Side-chain replacements in a minibinder against a mosquito galectin

A tryptophan on a loop is the landmark of this site on the target, a galectin from mosquitoes (Culicidae). The binder was a helical miniprotein of 64 residues.

Target sequence: MSALPAYSPPTPFLAHMPAGLGIYRKITIRGRMTHDQFNINLQTGPNTNPRDDTALHISIRPRDGVIIRNSIQFRNWGIEERFGGCPVQKKSYFDVTITVKPDSYGIAVNGAHYCDFNHRMPYASVRFVHIGEGANVDAITTE

Starting binder: SFSEEQRQAAIEIVEKLKESYETVTPRMLKYVIYDAASQLKQEFGGDLDEIYDFVDQVVKEELQ

A model of the two together, with the target as the first chain:
């Protein structure tokens, strides 16, 4: 279990944020896609098999032309948000920034606003960032 | 190219993950397949995209 910031972390990678998330704080993940799917999860706990409750799941899927946003609450996946297309290409660099806003996570991709994902559970409950396989990750940072 | 050991592991992992959720719809099954593929890659190595397609096929053949 590791702390942030992390530079060139292995994947999969789990970071513990003992102070949690704060309003208008940001998490940025930068890397290069190596496969057809790469997932970022803001989780309440450290487990992935099964995955602990997840305030925000982002699944970048260039082959399918979509970035999926969803949540897990009480061991149930919620309703997918799939709109917006996929500005990340296969085998390409990406920058994803997640900003904690009062009513939503603001998600920016490659420097441009992509979507807002309304809070389905309290952002204060998030204690972990998990990233899966599918990209070479250069950095996971907070500000 | 996938062994019988890998096939049985895929079945076991997917079934265990499905039991962890109250309801598993067809779309939710894709999340389970991805997590299972990642676990298989950690255990046996290999290419994640190929393993994903393998697990997806195993689920279609054995678990639906």
């Amino acid at each position: 279990m590791s702390a942030l910031p992390a530079y060139s972390p292995p994947t999969p990678f789990l970071a513990h944020m003992p102070a949690g998330l704060g309003i208008y704080r940001k998490i940025t993940i930068r890397g290069r896609m190596t496969h057809d799917q790469f997932n970022i999860n803001l989780q309440t706990g450290p487990n992935t098999n099964p995955r602990d409750d997840t305030a925000l799941h982002i699944s970048i899927r260039p082959r399918d032309g979509v970035i999926i946003r969803n949540s897990i609450q009480f061991r149930n996946w919620g309703i997918e948000e799939r709109f917006g297309g996929c500005p990340v290409q296969k085998k390409s660099y990406f920058d994803v920034t997640i900003t904690v806003k009062p009513d939503s996570y603001g998600i920016a991709v490659n420097g441009a606003h992509y979507c807002d994902f309304n809070h389905r559970m309290p952002y204060a409950s998030v204690r972990f960032v998990h990233i899966g396989e599918g990209a070479n990750v250069d950095a996971i940072t907070t500000e | 190219s996938f062994s019988e050991e890998q096939r049985q592991a895929a079945i076991e992992i997917v079934e265990k993950l499905k039991e962890s959720y109250e309801t598993v719809t067809p779309r939710m099954l894709k999340y389970v397949i991805y997590d299972a593929a990642s676990q298989l890659k950690q255990e046996f190595g290999g290419d994640l995209d190929e393993i994903y397609d393998f697990v997806d096929q195993v689920v279609k053949e054995e678990l639906q």

Every complex here was modelled, so both structures and binding outcomes are predictions rather than measurements. Each candidate made one replacement in the working design, meaning the best binder up to that point.

1. R27I put isoleucine in place of an arginine in binder helix 2. The starting design had no reliable pose, so the arginine's partners were unknown. The call for R27I was that predicted binding went down. The variant could not be placed either, leaving no contacts to explain the result, and R27 stayed.

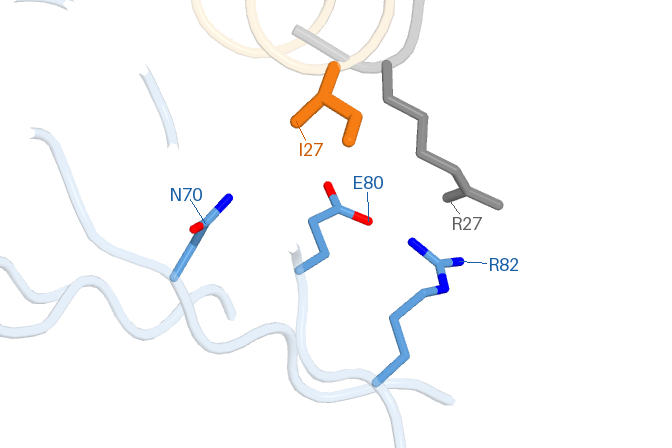
R27I near target N70, E80 and R82, with the old side chain gray, the new one orange and target residues blue. These views use one predicted model apiece and draw its polar contacts as dashes; the text follows the consensus of the predictions, so the two can differ.

2. L17K swapped a helix 1 leucine, also without assignable contacts, for lysine. The variant's predicted grip on the target was looser than before. Its position remained uncertain, so the cause was unclear, and the leucine was kept.

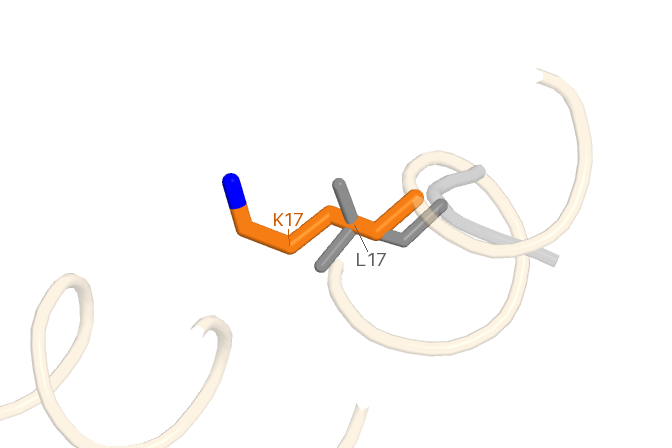
L17K, with the old binder laid onto the new pose and no target residue close enough to draw.

3. D47T exchanged an aspartate in the binder loop before helix 3, its partners likewise unknown, for threonine. With D47T installed, the design was expected to be an inferior binder. Again there was no trustworthy interface to interpret, and the start remained the working design.

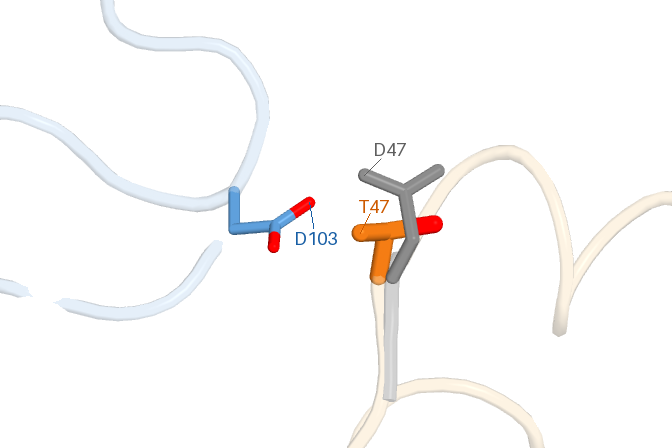
D47T and target D103, with the old binder laid onto the new pose.

4. S20G removed the side chain of a helix 1 serine with no defined contacts. The variant's computed affinity, set against the working design, came out far ahead. The binder now took a definite pose, with its G20 backbone hydrogen-bonded to target R75. Glycine probably allowed a close approach that a side chain obstructed. S20G was carried forward.

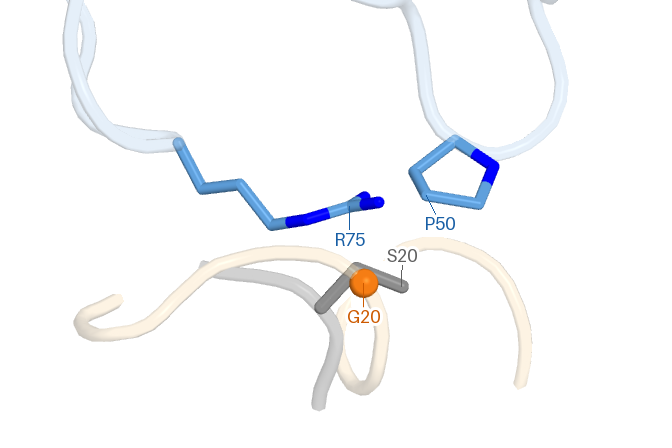
S20G with target P50 and R75.

5. L17K was tried on the G20 background, where the leucine rested against target N49. This time the call was that predicted binding fell sharply. The model no longer settled on a pose, suggesting that a flexible, charged lysine was a poor substitute for nonpolar packing. L17 stayed.

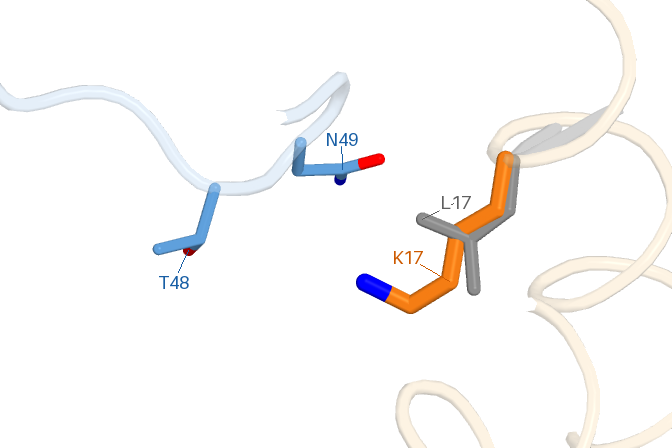
L17K with target T48 and N49.

6. Y31D put aspartate in place of a helix 2 tyrosine that lay against target H57, W77 and E80 and hydrogen-bonded to N70 and E80. The modelled grip was about as tight as before. The aspartate still touched target W77, hydrogen-bonded to H57 and formed a salt bridge with R61, but sat near the negative E80. Elsewhere, binder Y21 gained a hydrogen bond to the target R51 backbone, and binder E22 met target N76. Gains and losses plausibly cancelled, and the working design kept Y31.

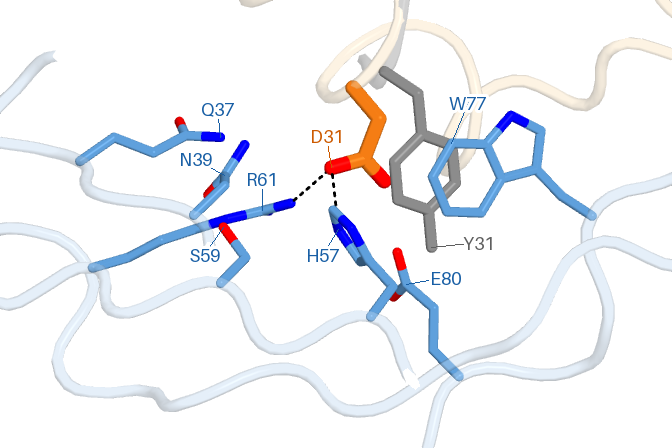
Y31D among target Q37, N39, H57, S59, R61, W77 and E80.

7. G20N placed asparagine where the binder's glycine backbone bonded to target R75. With G20N installed, the binder was predicted to be far inferior. It lacked a dependable pose, as the serine version had, which supported the idea that this spot had little room for a side chain. G20 was retained.

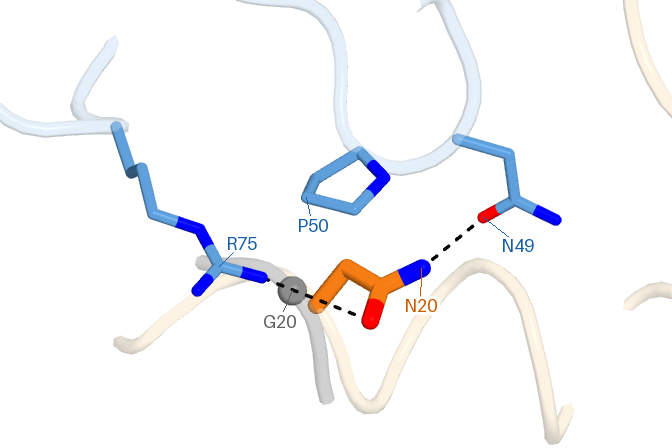
G20N with target N49, P50 and R75.

8. Q42R introduced arginine for a helix 2 glutamine that only grazed target P12. Predicted affinity came out about even with the working design. The arginine brushed P12 just as lightly, so its charge apparently found nothing to use. The replacement was not adopted.

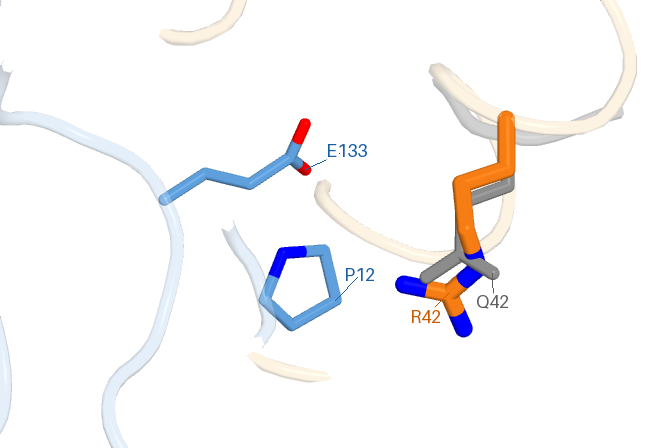
Q42R with target P12 and E133.

9. D53Y put tyrosine in place of a helix 3 aspartate that formed a salt bridge with target R63. The computed call for D53Y was that binding dropped steeply. No convincing pose remained. Either the lost charge or the added bulk could have been responsible, and D53 stayed.

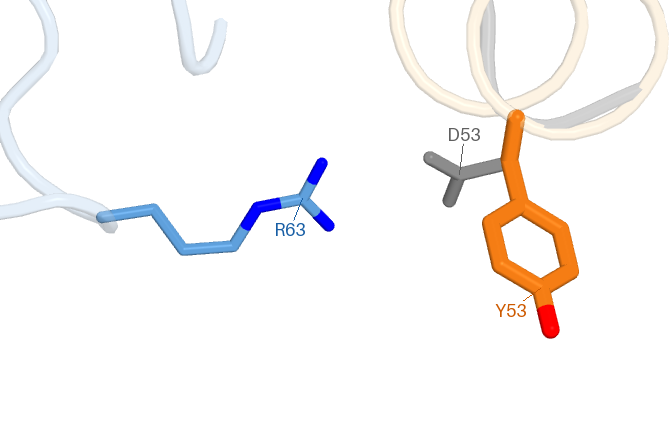
D53Y and target R63, with the variant laid onto the earlier design's pose.

10. Q39L substituted leucine for a helix 2 glutamine in faint contact with target N49. The variant's predicted grip was tighter than before. Leucine sat properly against N49, and binder E22 picked up contact with target N76. A helix-friendly, nonpolar side chain likely covered this part of the target loop better. Q39L joined the working design.

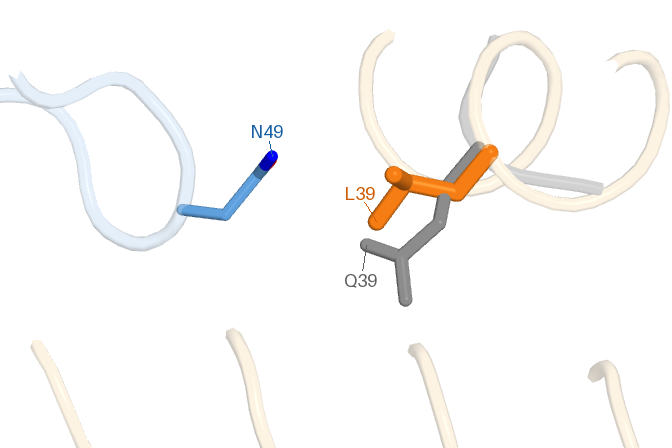
Q39L beside target N49.

11. Y34I exchanged a helix 2 tyrosine for isoleucine. The tyrosine leaned on target Q37 and N39 and hydrogen-bonded to the E133 backbone. With Y34I installed, the model indicated an inferior binder. Isoleucine kept the packing but could not make that bond. Binder S38 also lost its hydrogen bond to target E133, and binder R27 and Y31 stopped packing against target E80. Binder Y31 gained packing with target N70, while binder K30 paired with target E80 but neared the positive R82. The lost bonds to E133 may have outweighed these gains, and Y34 was kept.

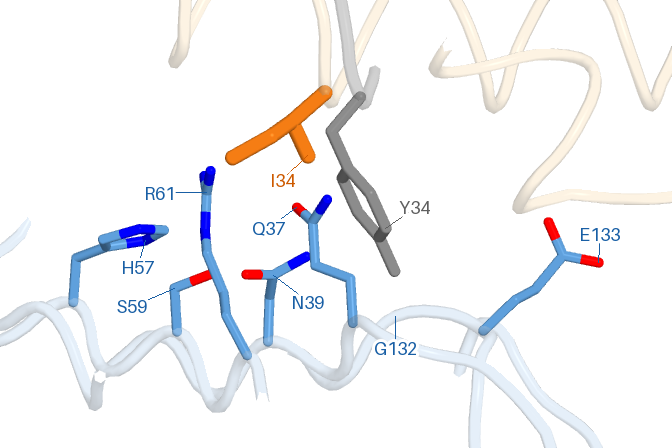
Y34I among target Q37, N39, H57, S59, R61, G132 and E133.

12. L39P put proline where the binder's leucine covered target N49. Its computed affinity came out far behind the working design. Proline made no consistent contact with the target and, lacking a backbone NH, probably disturbed helix 2 as well. L39 stayed.

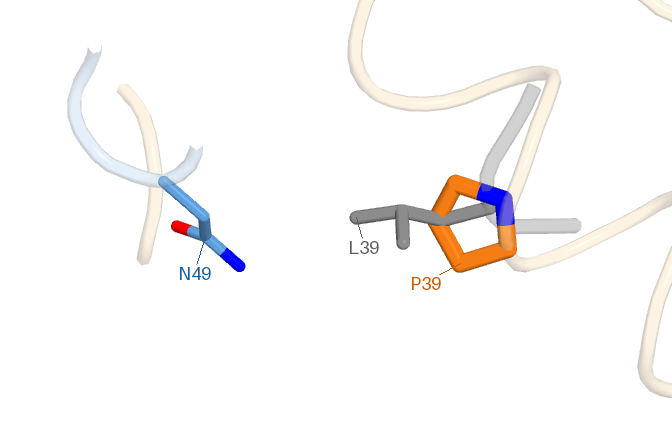
L39P beside target N49.

13. D53N turned the binder aspartate paired with target R63 into its neutral amide. The call here was that predicted binding went far down. The complex could no longer be modelled with confidence. Since asparagine is nearly the size of aspartate, lost charge was the simplest explanation for both this result and D53Y. The aspartate was retained.

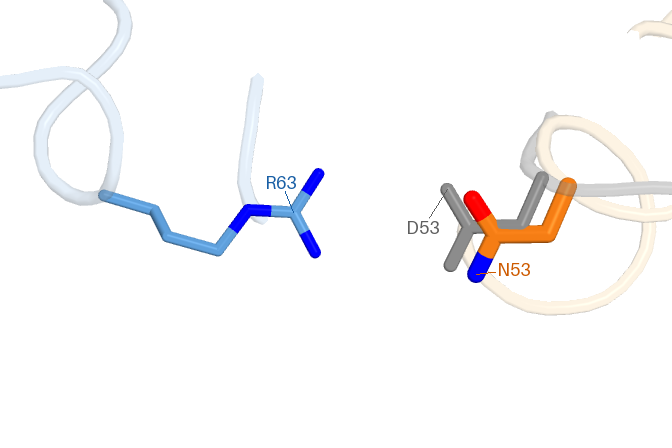
D53N beside target R63.

14. M28H substituted histidine for a helix 2 methionine lying against target W77. The modelled grip on the target was tighter than before. Histidine preserved that contact and added a hydrogen bond to the target G78 backbone. Binder G20 lost its bond to target R75, and binder R27 lost its packing and salt bridge with target E80. A ring able to both pack and hydrogen-bond apparently more than repaid those losses. M28H was carried forward.

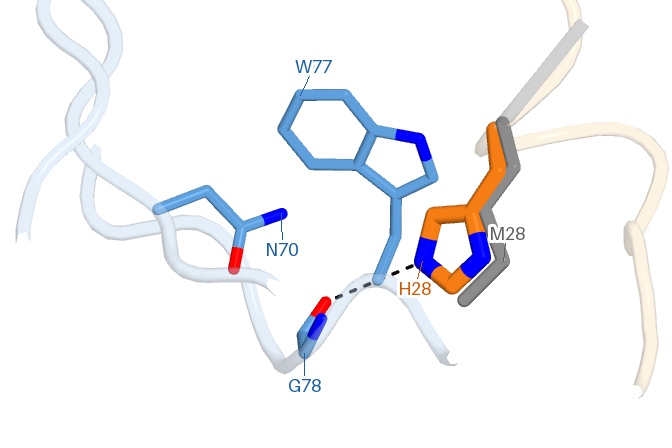
M28H with target N70, W77 and G78.

15. L39R placed arginine at the binder leucine that met target N49. With L39R installed, the design was expected to be a much poorer binder. It had no well-defined pose. Arginine suits helices, so its length and charge were the likelier problems, and the leucine remained.

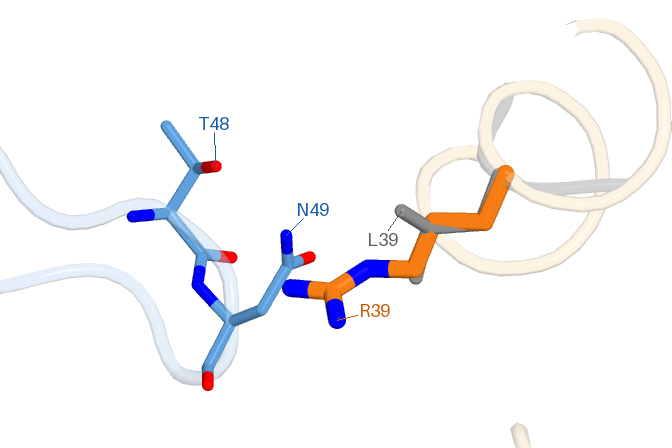
L39R with target T48 and N49, the variant laid onto the earlier design's pose.

16. Y52E put glutamate in place of a helix 3 tyrosine that just skimmed target Q37 and R61. Set against the working design, predicted affinity came out far behind. The glutamate hydrogen-bonded to target Q37, so the contacts did not explain the drop. The ring may have supported the binder's own fold, and Y52 was kept.

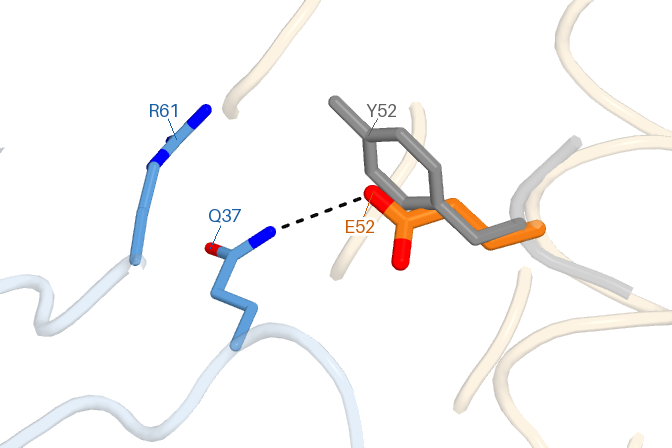
Y52E with target Q37 and R61.

17. R27A trimmed the helix 2 arginine, by now only in marginal contact with target E80, to alanine. The call for R27A was that predicted binding stayed roughly flat. Alanine had the same glancing contact, suggesting that the long side chain was dispensable in this background, although isoleucine had fared worse in the starting one. The working design was unchanged.

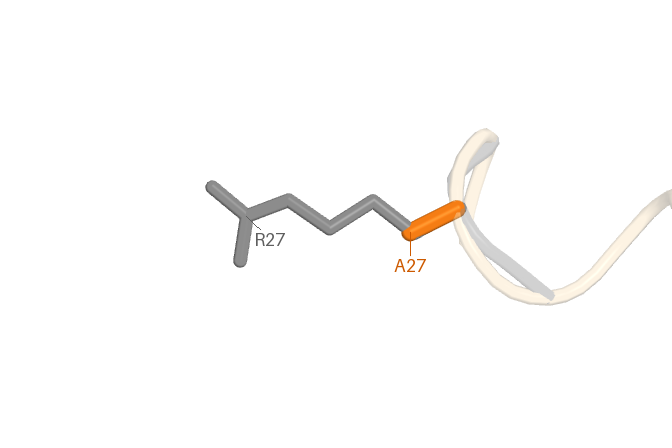
R27A, with no target residue close enough to draw.

18. L48E introduced glutamate for a helix 3 leucine nestled against target H35 and E133. The variant's predicted grip was much looser than before. No reliable pose emerged, plausibly because nonpolar packing had been traded for a negative charge beside an acidic target residue. L48 stayed.

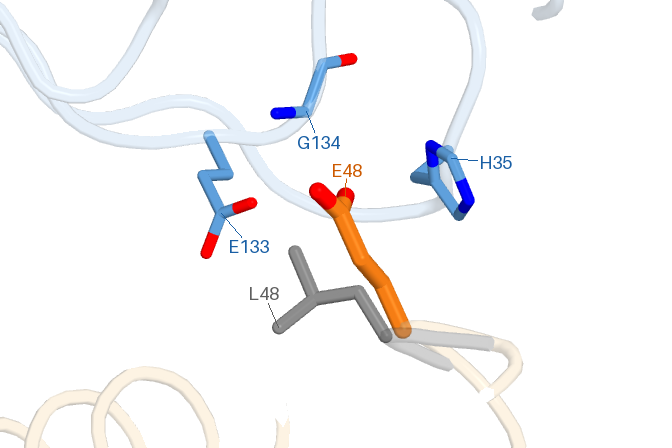
L48E with target H35, E133 and G134, the variant laid onto the earlier design's pose.

The best design overall was candidate 14, combining S20G, Q39L and M28H. It had a confidently modelled interface and was predicted to bind far better than the start.

Final binder: SFSEEQRQAAIEIVEKLKEGYETVTPRHLKYVIYDAASLLKQEFGGDLDEIYDFVDQVVKEELQ

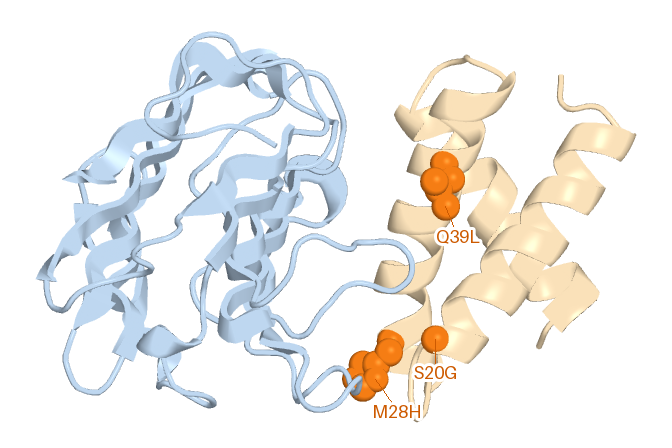
The whole final complex, with the target pale blue, the binder pale orange and side chains that differ from the start as orange spheres.

For this target, the predictions favored rings around target W77: binder Y21, a histidine at 28 that also reached the target G78 backbone, and Y31, although aspartate did about as well at 31. They favored glycine at binder position 20, next to target R75, and leucines at 17 and 39 against target N49. Elsewhere they preferred tyrosine at binder 34 to reach the target E133 backbone, leucine at 48 against target H35 and E133, and a negative charge at 53 facing target R63.

Binder position 42 tolerated arginine, and 27 tolerated alanine. The predictions argued against serine or asparagine at 20, the charged replacements tried at 17, 39, 48 and 52, proline at 39, isoleucine at 34 and neutral residues at 53. Isoleucine at 27 and threonine at 47 were also disfavored, though only tested on a design whose pose was uncertain.